# Substitutions in a minibinder against bacterial thioredoxin

The target is bacterial thioredoxin: MSAININKNNFQNEVLNSDKPVLLDFWASWCAPCRMVVSIVEEIASERRDIKVGKINVDEEPELANKFSIMSIPTLVVMKNGKIVQQVSGARPKNAILEMI

The starting minibinder is: NKQGISLEELKEIVRKVLRKVLKKFGVKVEEKDLERHARAIAKDVKENGKIAFVFSFMLFLRRQGVKNFEEVGDEILEELEKELAKQ

Here is the predicted structure of the unmutated complex.
């Protein structure tokens, strides 16, 4: 399973209405450390069926980035039952990301 | 002579680099925002040995309408690596 590209059109259904925890990765193409985190969240998406993994490009989705008050990239967000339960900025290793969920 | 550099010393180095590059490109940033970003970058250096939070400053510049934010950010990265290598 790969990470889902989240945009304003699928955010409600894929994120807010998810019956699984959702791990979100806010990124931009010009952000070198973001590429490392994208690789990690793709691994998590391929390994874990009990969570949903989404990626949000802050250049393509400025309104979503504003909704989460994204001031840094990369930023990782964990959502459960439509609520933010964790939000952290900066690249981090896979085990640290898994501990967030 | 220096065994380690304090967070406040690192912040000062980063702030000076940010000001220098911003002045070169004619970019104005409020002092409160400059202080906040310099501290975040310095903390990243101190705790992680990285200057990755320069990319968060680039995001800030982009949102301020700075068209050449990537060129500004690239020069900040280059200048910071030079300055930090002197420690």
């Amino acid at each position: 399973m790969s990470a889902i590209n989240i945009n304003k059109n699928n955010f409600q259904n894929e994120v807010l209405n998810s019956d699984k925890p959702v791990l979100l990765d806010f990124w931009a193409s010009w952000c070198a450390p973001c590429r490392m985190v994208v690789s990690i969240v793709e691994e998590i998406a391929s390994e874990r069926r009990d969570i949903k993994v989404g990626k949000i490009n802050v250049d393509e989705e400025p309104e979503l980035a504003n909704k989460f008050s994204i001031m840094s990239i990369p930023t990782l967000v964990v959502m459960k039952n439509g609520k933010i339960v964790q939000q952290v900025s900066g690249a981090r290793p896979k085990n640290a990301i898994l501990e967030m969920i | 002579n220096k065994q380690g550099i304090s967070l406040e010393e690192l912040k000062e180095i980063v702030r000076k680099v940010l000001r220098k590059v911003l002045k070169k490109f004619g970019v104005k940033v409020e002092e409160k925002d400059l202080e906040r970003h310099a501290r975040a970058i310095a903390k990243d250096v101190k705790e992680n040995g990285k200057i990755a939070f320069v990319f968060s400053f680039m995001l800030f510049l982009r949102r301020q309408g700075v068209k050449n934010f990537e060129e500004v950010g690239d020069e900040i990265l280059e200048e910071l690596e030079k300055e930090l290598a002197k420690q």

All structures and binding effects described here are predicted by computation, and none has been measured in an experiment.

Variant 1. F69W ranks far worse than the starting design, which remains the template, the best design so far on which each variant is built. Phe69, in binder helix 4, rests against Trp30 in a target loop. With tryptophan in its place, the binder has no dependable predicted position on the target. Both side chains are aromatic, so the larger ring may simply not fit.

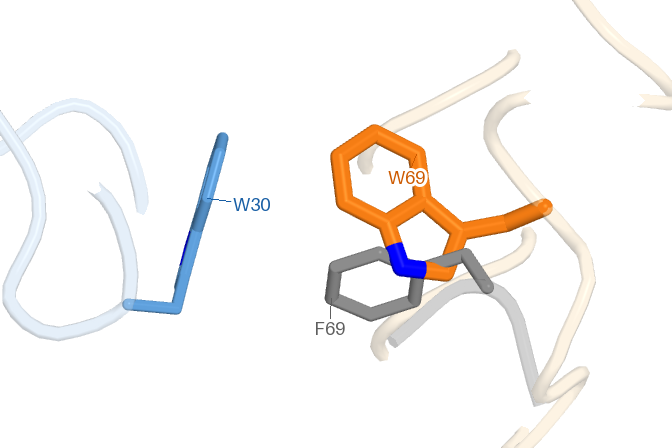
F69W beside target Trp30, with the old side chain in gray, the new one in orange and the target in blue. Throughout, dashed lines are the polar contacts of just the one model drawn; the description keeps to bonds found in a majority of the models.

Variant 2. With M58W, the modelled interaction gets much weaker. Met58, in binder helix 3, also lies against target Trp30, and no reliable complex is predicted once it is replaced. Methionine can bend around a neighbouring ring, whereas a rigid, bulky tryptophan probably crowds it.

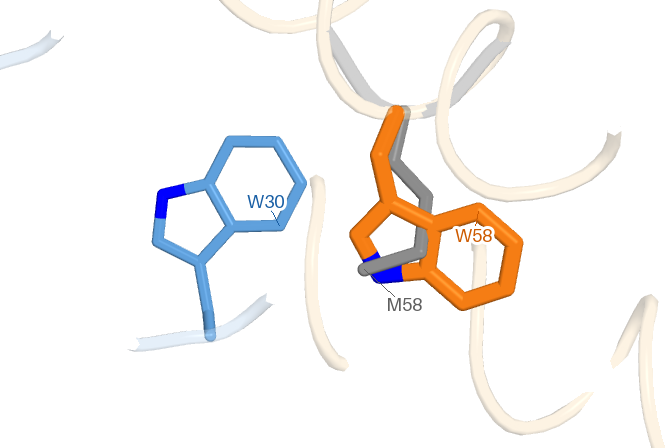
M58W near target Trp30, with the variant overlaid on the earlier design's pose.

Variant 3. A52D gives a far better predicted binder and becomes the template. This helix 3 position touches target Pro33 both as alanine and as aspartate, so the contacts do not explain the gain. Aspartate often stabilizes the beginning of a helix, and one possibility is that it steadies the helix carrying most of the interface.

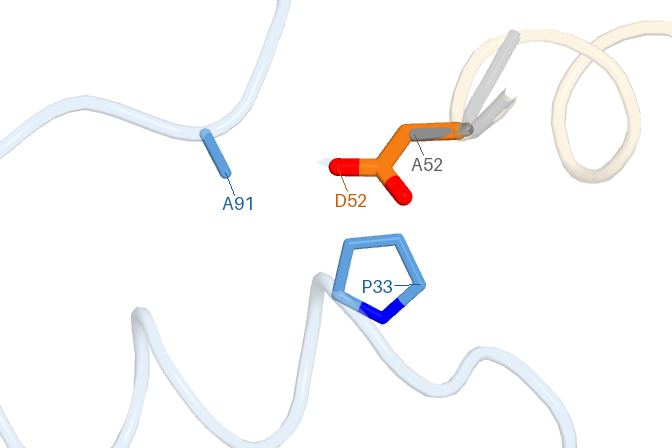
A52D with target Pro33 and Ala91.

Variant 4. Together, K50L, F55V and S56L rank far worse. In the template, Lys50 sits in a loop without lasting target contact, Phe55 covers target Trp30 through Pro33, and Ser56 touches target Ser72 while hydrogen bonding to the backbone of target Ile73. The variant cannot be placed with confidence. Valine offers less surface than phenylalanine, and leucine lacks serine's hydroxyl, but the effects cannot be separated here.

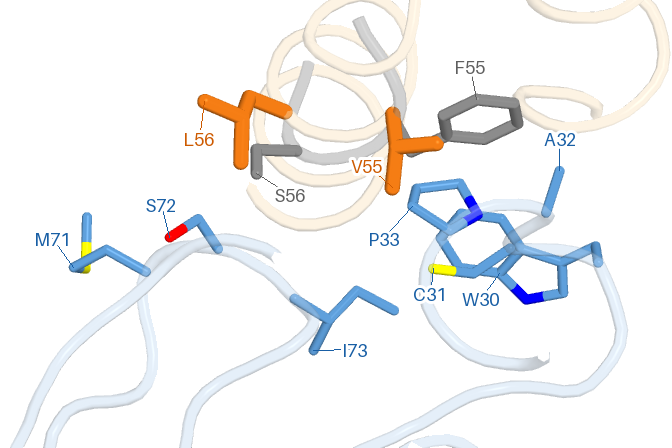
F55V and S56L with target Trp30 to Pro33 and Met71 to Ile73.

Variant 5. F55I alone makes the modelled interaction much weaker. Binder Ile55 keeps target Pro33 and reaches Ile73, but gives up Trp30, Cys31 and Ala32. Binder Asp52 also leaves target Pro33, binder Phe53 leaves target Gly90, and binder Ser56 loses its hydrogen bond. A broad, flat ring seems to seat the helix on this loop better than a short, branched side chain.

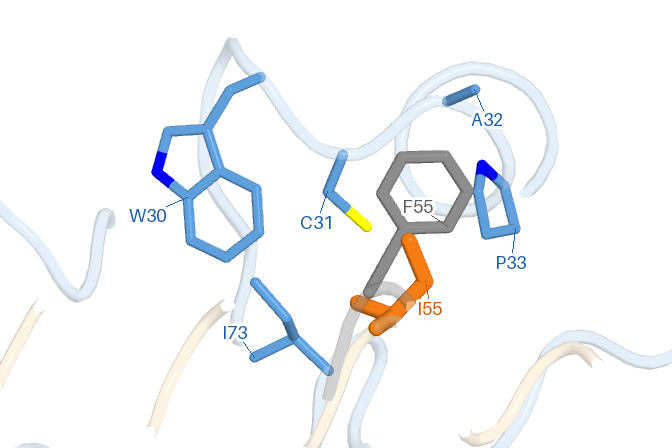
F55I with target Trp30 to Pro33 and Ile73.

Variant 6. F69M yields a much poorer predicted binder. Methionine still touches target Trp30, but the surrounding contacts shift. Binder Leu59 gains target Ile70, Met71 and Ser72, while binder Asp52, Phe53 and Phe55 lose target Pro33, Gly90 and Trp30, respectively. This suggests that the phenyl ring at 69 helps set how the whole binder sits.

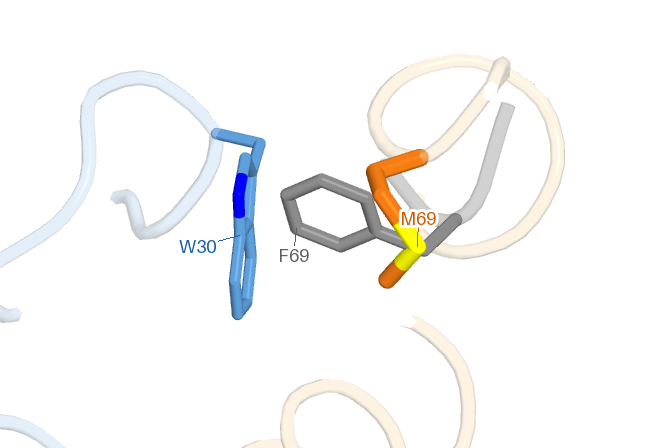
F69M beside target Trp30, with the old binder overlaid on the new pose.

Variant 7. F69L ranks far below the template. Where binder Phe69 met target Trp30, there is now no trustworthy arrangement to inspect. Leucine is nonpolar too, so hydrophobicity alone appears insufficient at this position.

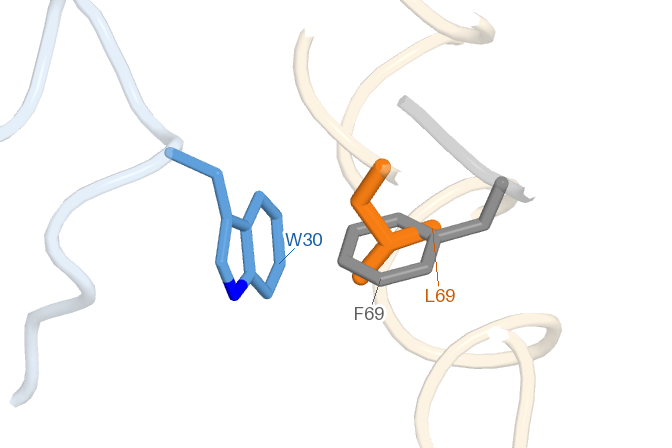
F69L beside target Trp30.

Variant 8. F53T leaves the ranking about unchanged, and the template keeps Phe53. That helix 3 ring lies on target Ser89 and Gly90, whereas threonine makes no persistent contact. Meanwhile, binder Ser56 gains a hydrogen bond to target Ser72. Either the ring's contacts contribute little or the new bond offsets their loss.

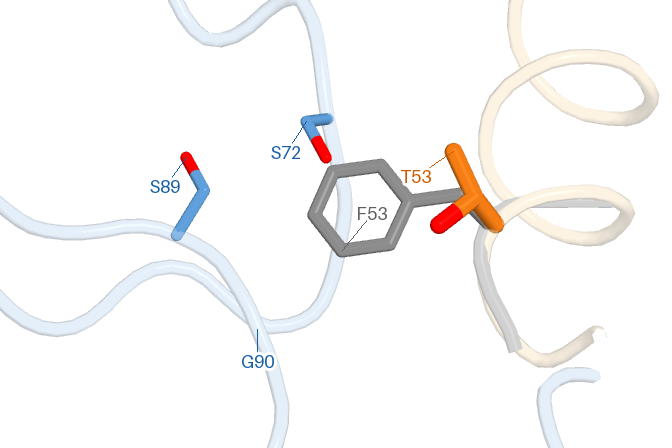
F53T with target Ser72, Ser89 and Gly90.

Variant 9. Combining M58V, L59K and F69Y greatly weakens the modelled interaction. All three original binder residues touch target Trp30, and Leu59 also meets target Ile73. The variant has no well-defined binding mode. Burying a charged lysine on this nonpolar patch could be costly, though the shorter valine or tyrosine's added hydroxyl could also be responsible.

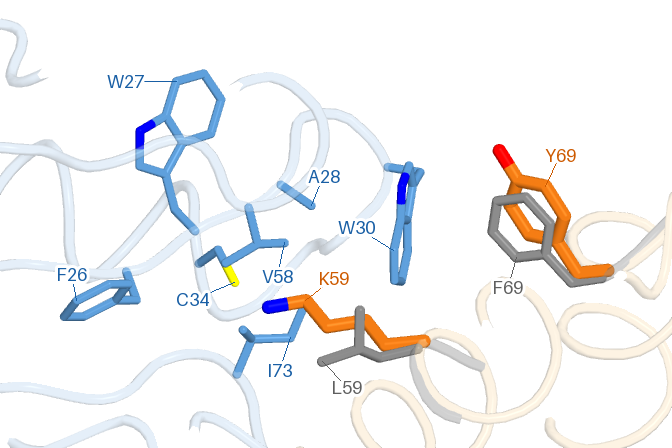
L59K and F69Y overlaid on the earlier design's pose, with target residues including Trp30, Val58 and Ile73.

Variant 10. M58V by itself ranks far worse. Valine retains the contact with target Trp30, but binder Ser56 loses its hydrogen bond to the target Ile73 backbone. Since both tryptophan and valine fare badly at 58, methionine's length and flexibility probably matter to the fit.

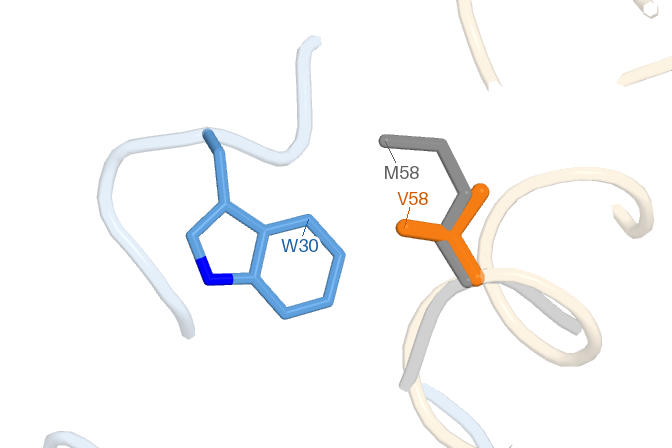
M58V beside target Trp30.

Variant 11. R62K ranks better and is carried forward. Arg62, in binder helix 3, touches target Trp30 and forms a salt bridge with target Asp59. In this model, lysine keeps only a contact with Asp59, without the salt bridge. These losses do not account for the improvement, although the slimmer side chain may be easier to accommodate while keeping a positive charge near the acid.

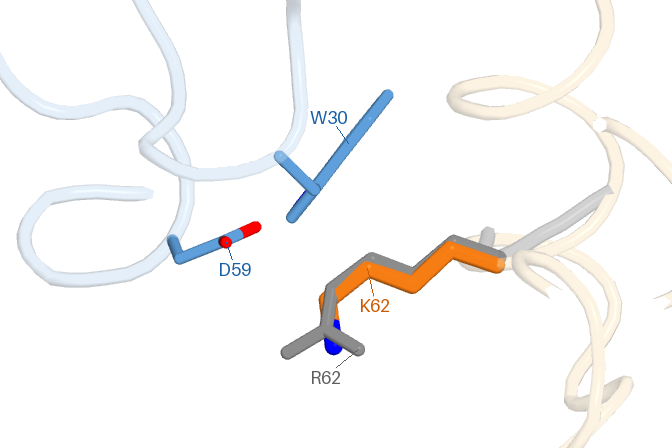
R62K with target Trp30 and Asp59.

Variant 12. With K2P, I5L and F55W, the modelled interaction gets stronger, and all three enter the template. Binder loop positions 2 and 5 make no sustained target contact before or after. Binder Trp55 covers target Trp30 through Pro33 as phenylalanine did, and adds a hydrogen bond to the Trp30 backbone. Tryptophan's ring NH makes such a bond possible and is a plausible source of the gain, but no variant isolates it.

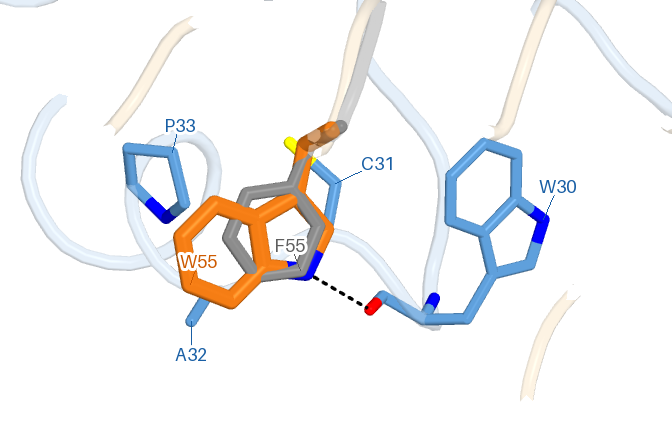
F55W with target Trp30, Cys31, Ala32 and Pro33.

Variant 13. F53H, F69V and E70R together make a far poorer predicted binder. His53 lacks the old contacts with target Ser89 and Gly90, while binder positions 69 and 70 still touch target Trp30. Binder Leu59 gains target Met71 and Ser72, but binder Asp52 leaves target Pro33, and binder Trp55 and Ser56 lose their hydrogen bonds to the target backbone. Earlier results make F69V a suspect without clearing the other substitutions.

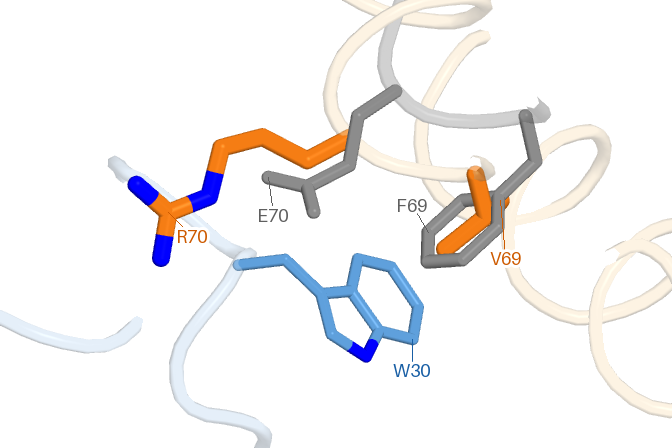
E70R and F69V around target Trp30.

Variant 14. The combination of W55L, K62Y and R63F ranks far worse. In the template, Trp55 holds the target's Trp30 loop, Lys62 touches target Trp30 and Asp59, and Arg63 hydrogen bonds to the backbone of target Ile70. The variant's placement is uncertain. Leucine and phenylalanine side chains cannot supply the hydrogen bonds made at 55 and 63, and tyrosine removes the charge near Asp59, so any of the three may contribute.

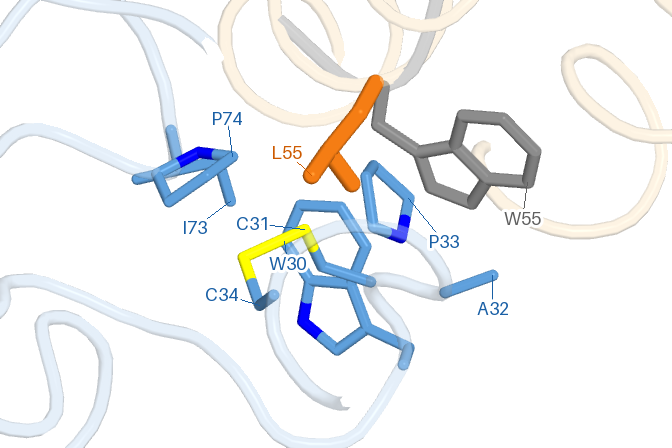
W55L overlaid on the earlier design's pose, with target Trp30 to Cys34, Ile73 and Pro74.

Variant 15. After D52T, the modelled interaction is much weaker. Threonine touches target Pro33 just as aspartate does, so the contacts again offer no explanation. Both alanine and threonine rank far below aspartate here, which hints that its negative charge or particular shape matters.

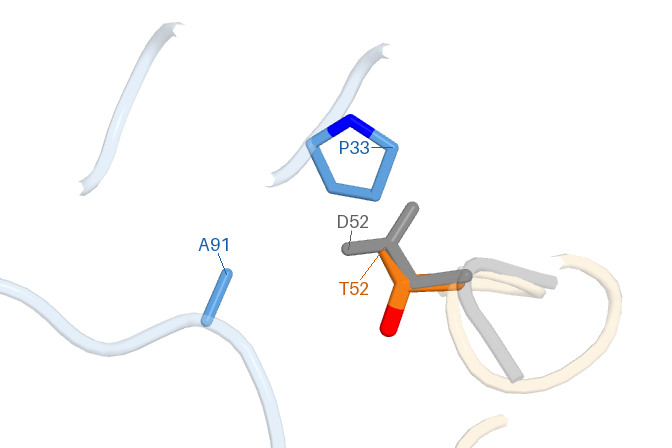
D52T with target Pro33 and Ala91.

Variant 16. F69N produces a much poorer predicted binder. A small polar amide replaces the binder ring that lay against target Trp30, and no convincing complex emerges. As with tryptophan, methionine and leucine, the likely problem is a failure to match phenylalanine's size and flat, nonpolar face.

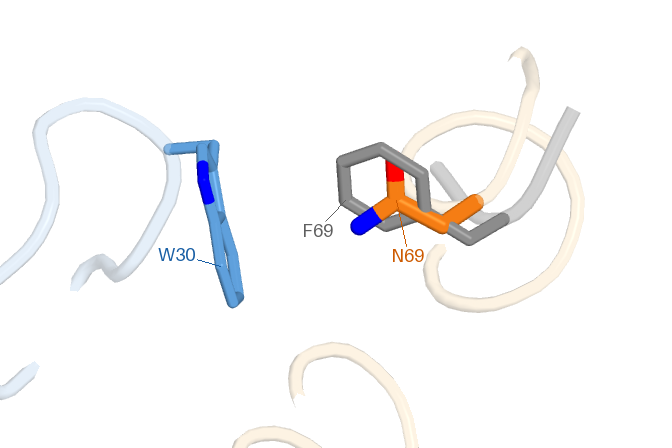
F69N beside target Trp30.

Variant 17. D44E, L59R and F69K jointly rank far worse. Asp44, in binder helix 2, has no stable target contact, while binder Leu59 and Phe69 both meet target Trp30. The prediction does not settle on a bound arrangement. Two positive charges probably suit this nonpolar patch poorly, although losing Phe69 might be enough by itself.

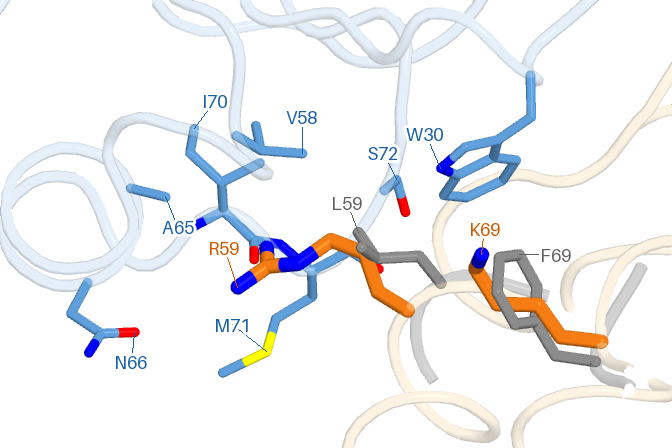
L59R and F69K overlaid on the earlier design's pose, with target residues including Trp30, Val58 and Ile70 to Ser72.

The best design overall is variant 12, which carries K2P, I5L, A52D, F55W and R62K. It ranks far better than the start, and its interface is predicted with confidence.

Its sequence is: NPQGLSLEELKEIVRKVLRKVLKKFGVKVEEKDLERHARAIAKDVKENGKIDFVWSFMLFLKRQGVKNFEEVGDEILEELEKELAKQ

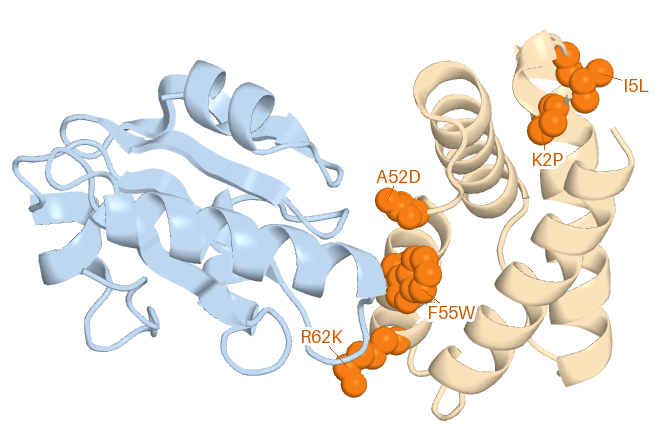
The whole final complex, with the target in pale blue, the binder in pale orange and side chains that differ from the start as orange spheres.

The predictions favor a binder that surrounds target Trp30 with closely fitting side chains from helices 3 and 4. On the binder, that means phenylalanine at 69, flexible methionine at 58 and a large aromatic ring at 55, where tryptophan can also hydrogen bond to the target backbone. Binder Leu59 completes the nonpolar patch, though it is only ever changed alongside other residues.

Around this core, the predictions favor aspartate at binder position 52, beside target Pro33, and lysine over arginine at 62, facing target Asp59. The best design also keeps Ser56 and Arg63, which hydrogen bond to the backbone of target Ile73 and Ile70, while binder position 53 tolerates threonine. The changes to avoid are aliphatic residues at 55, bulkier or branched residues at 58, replacement of Phe69 and, more tentatively, a positive charge at 59.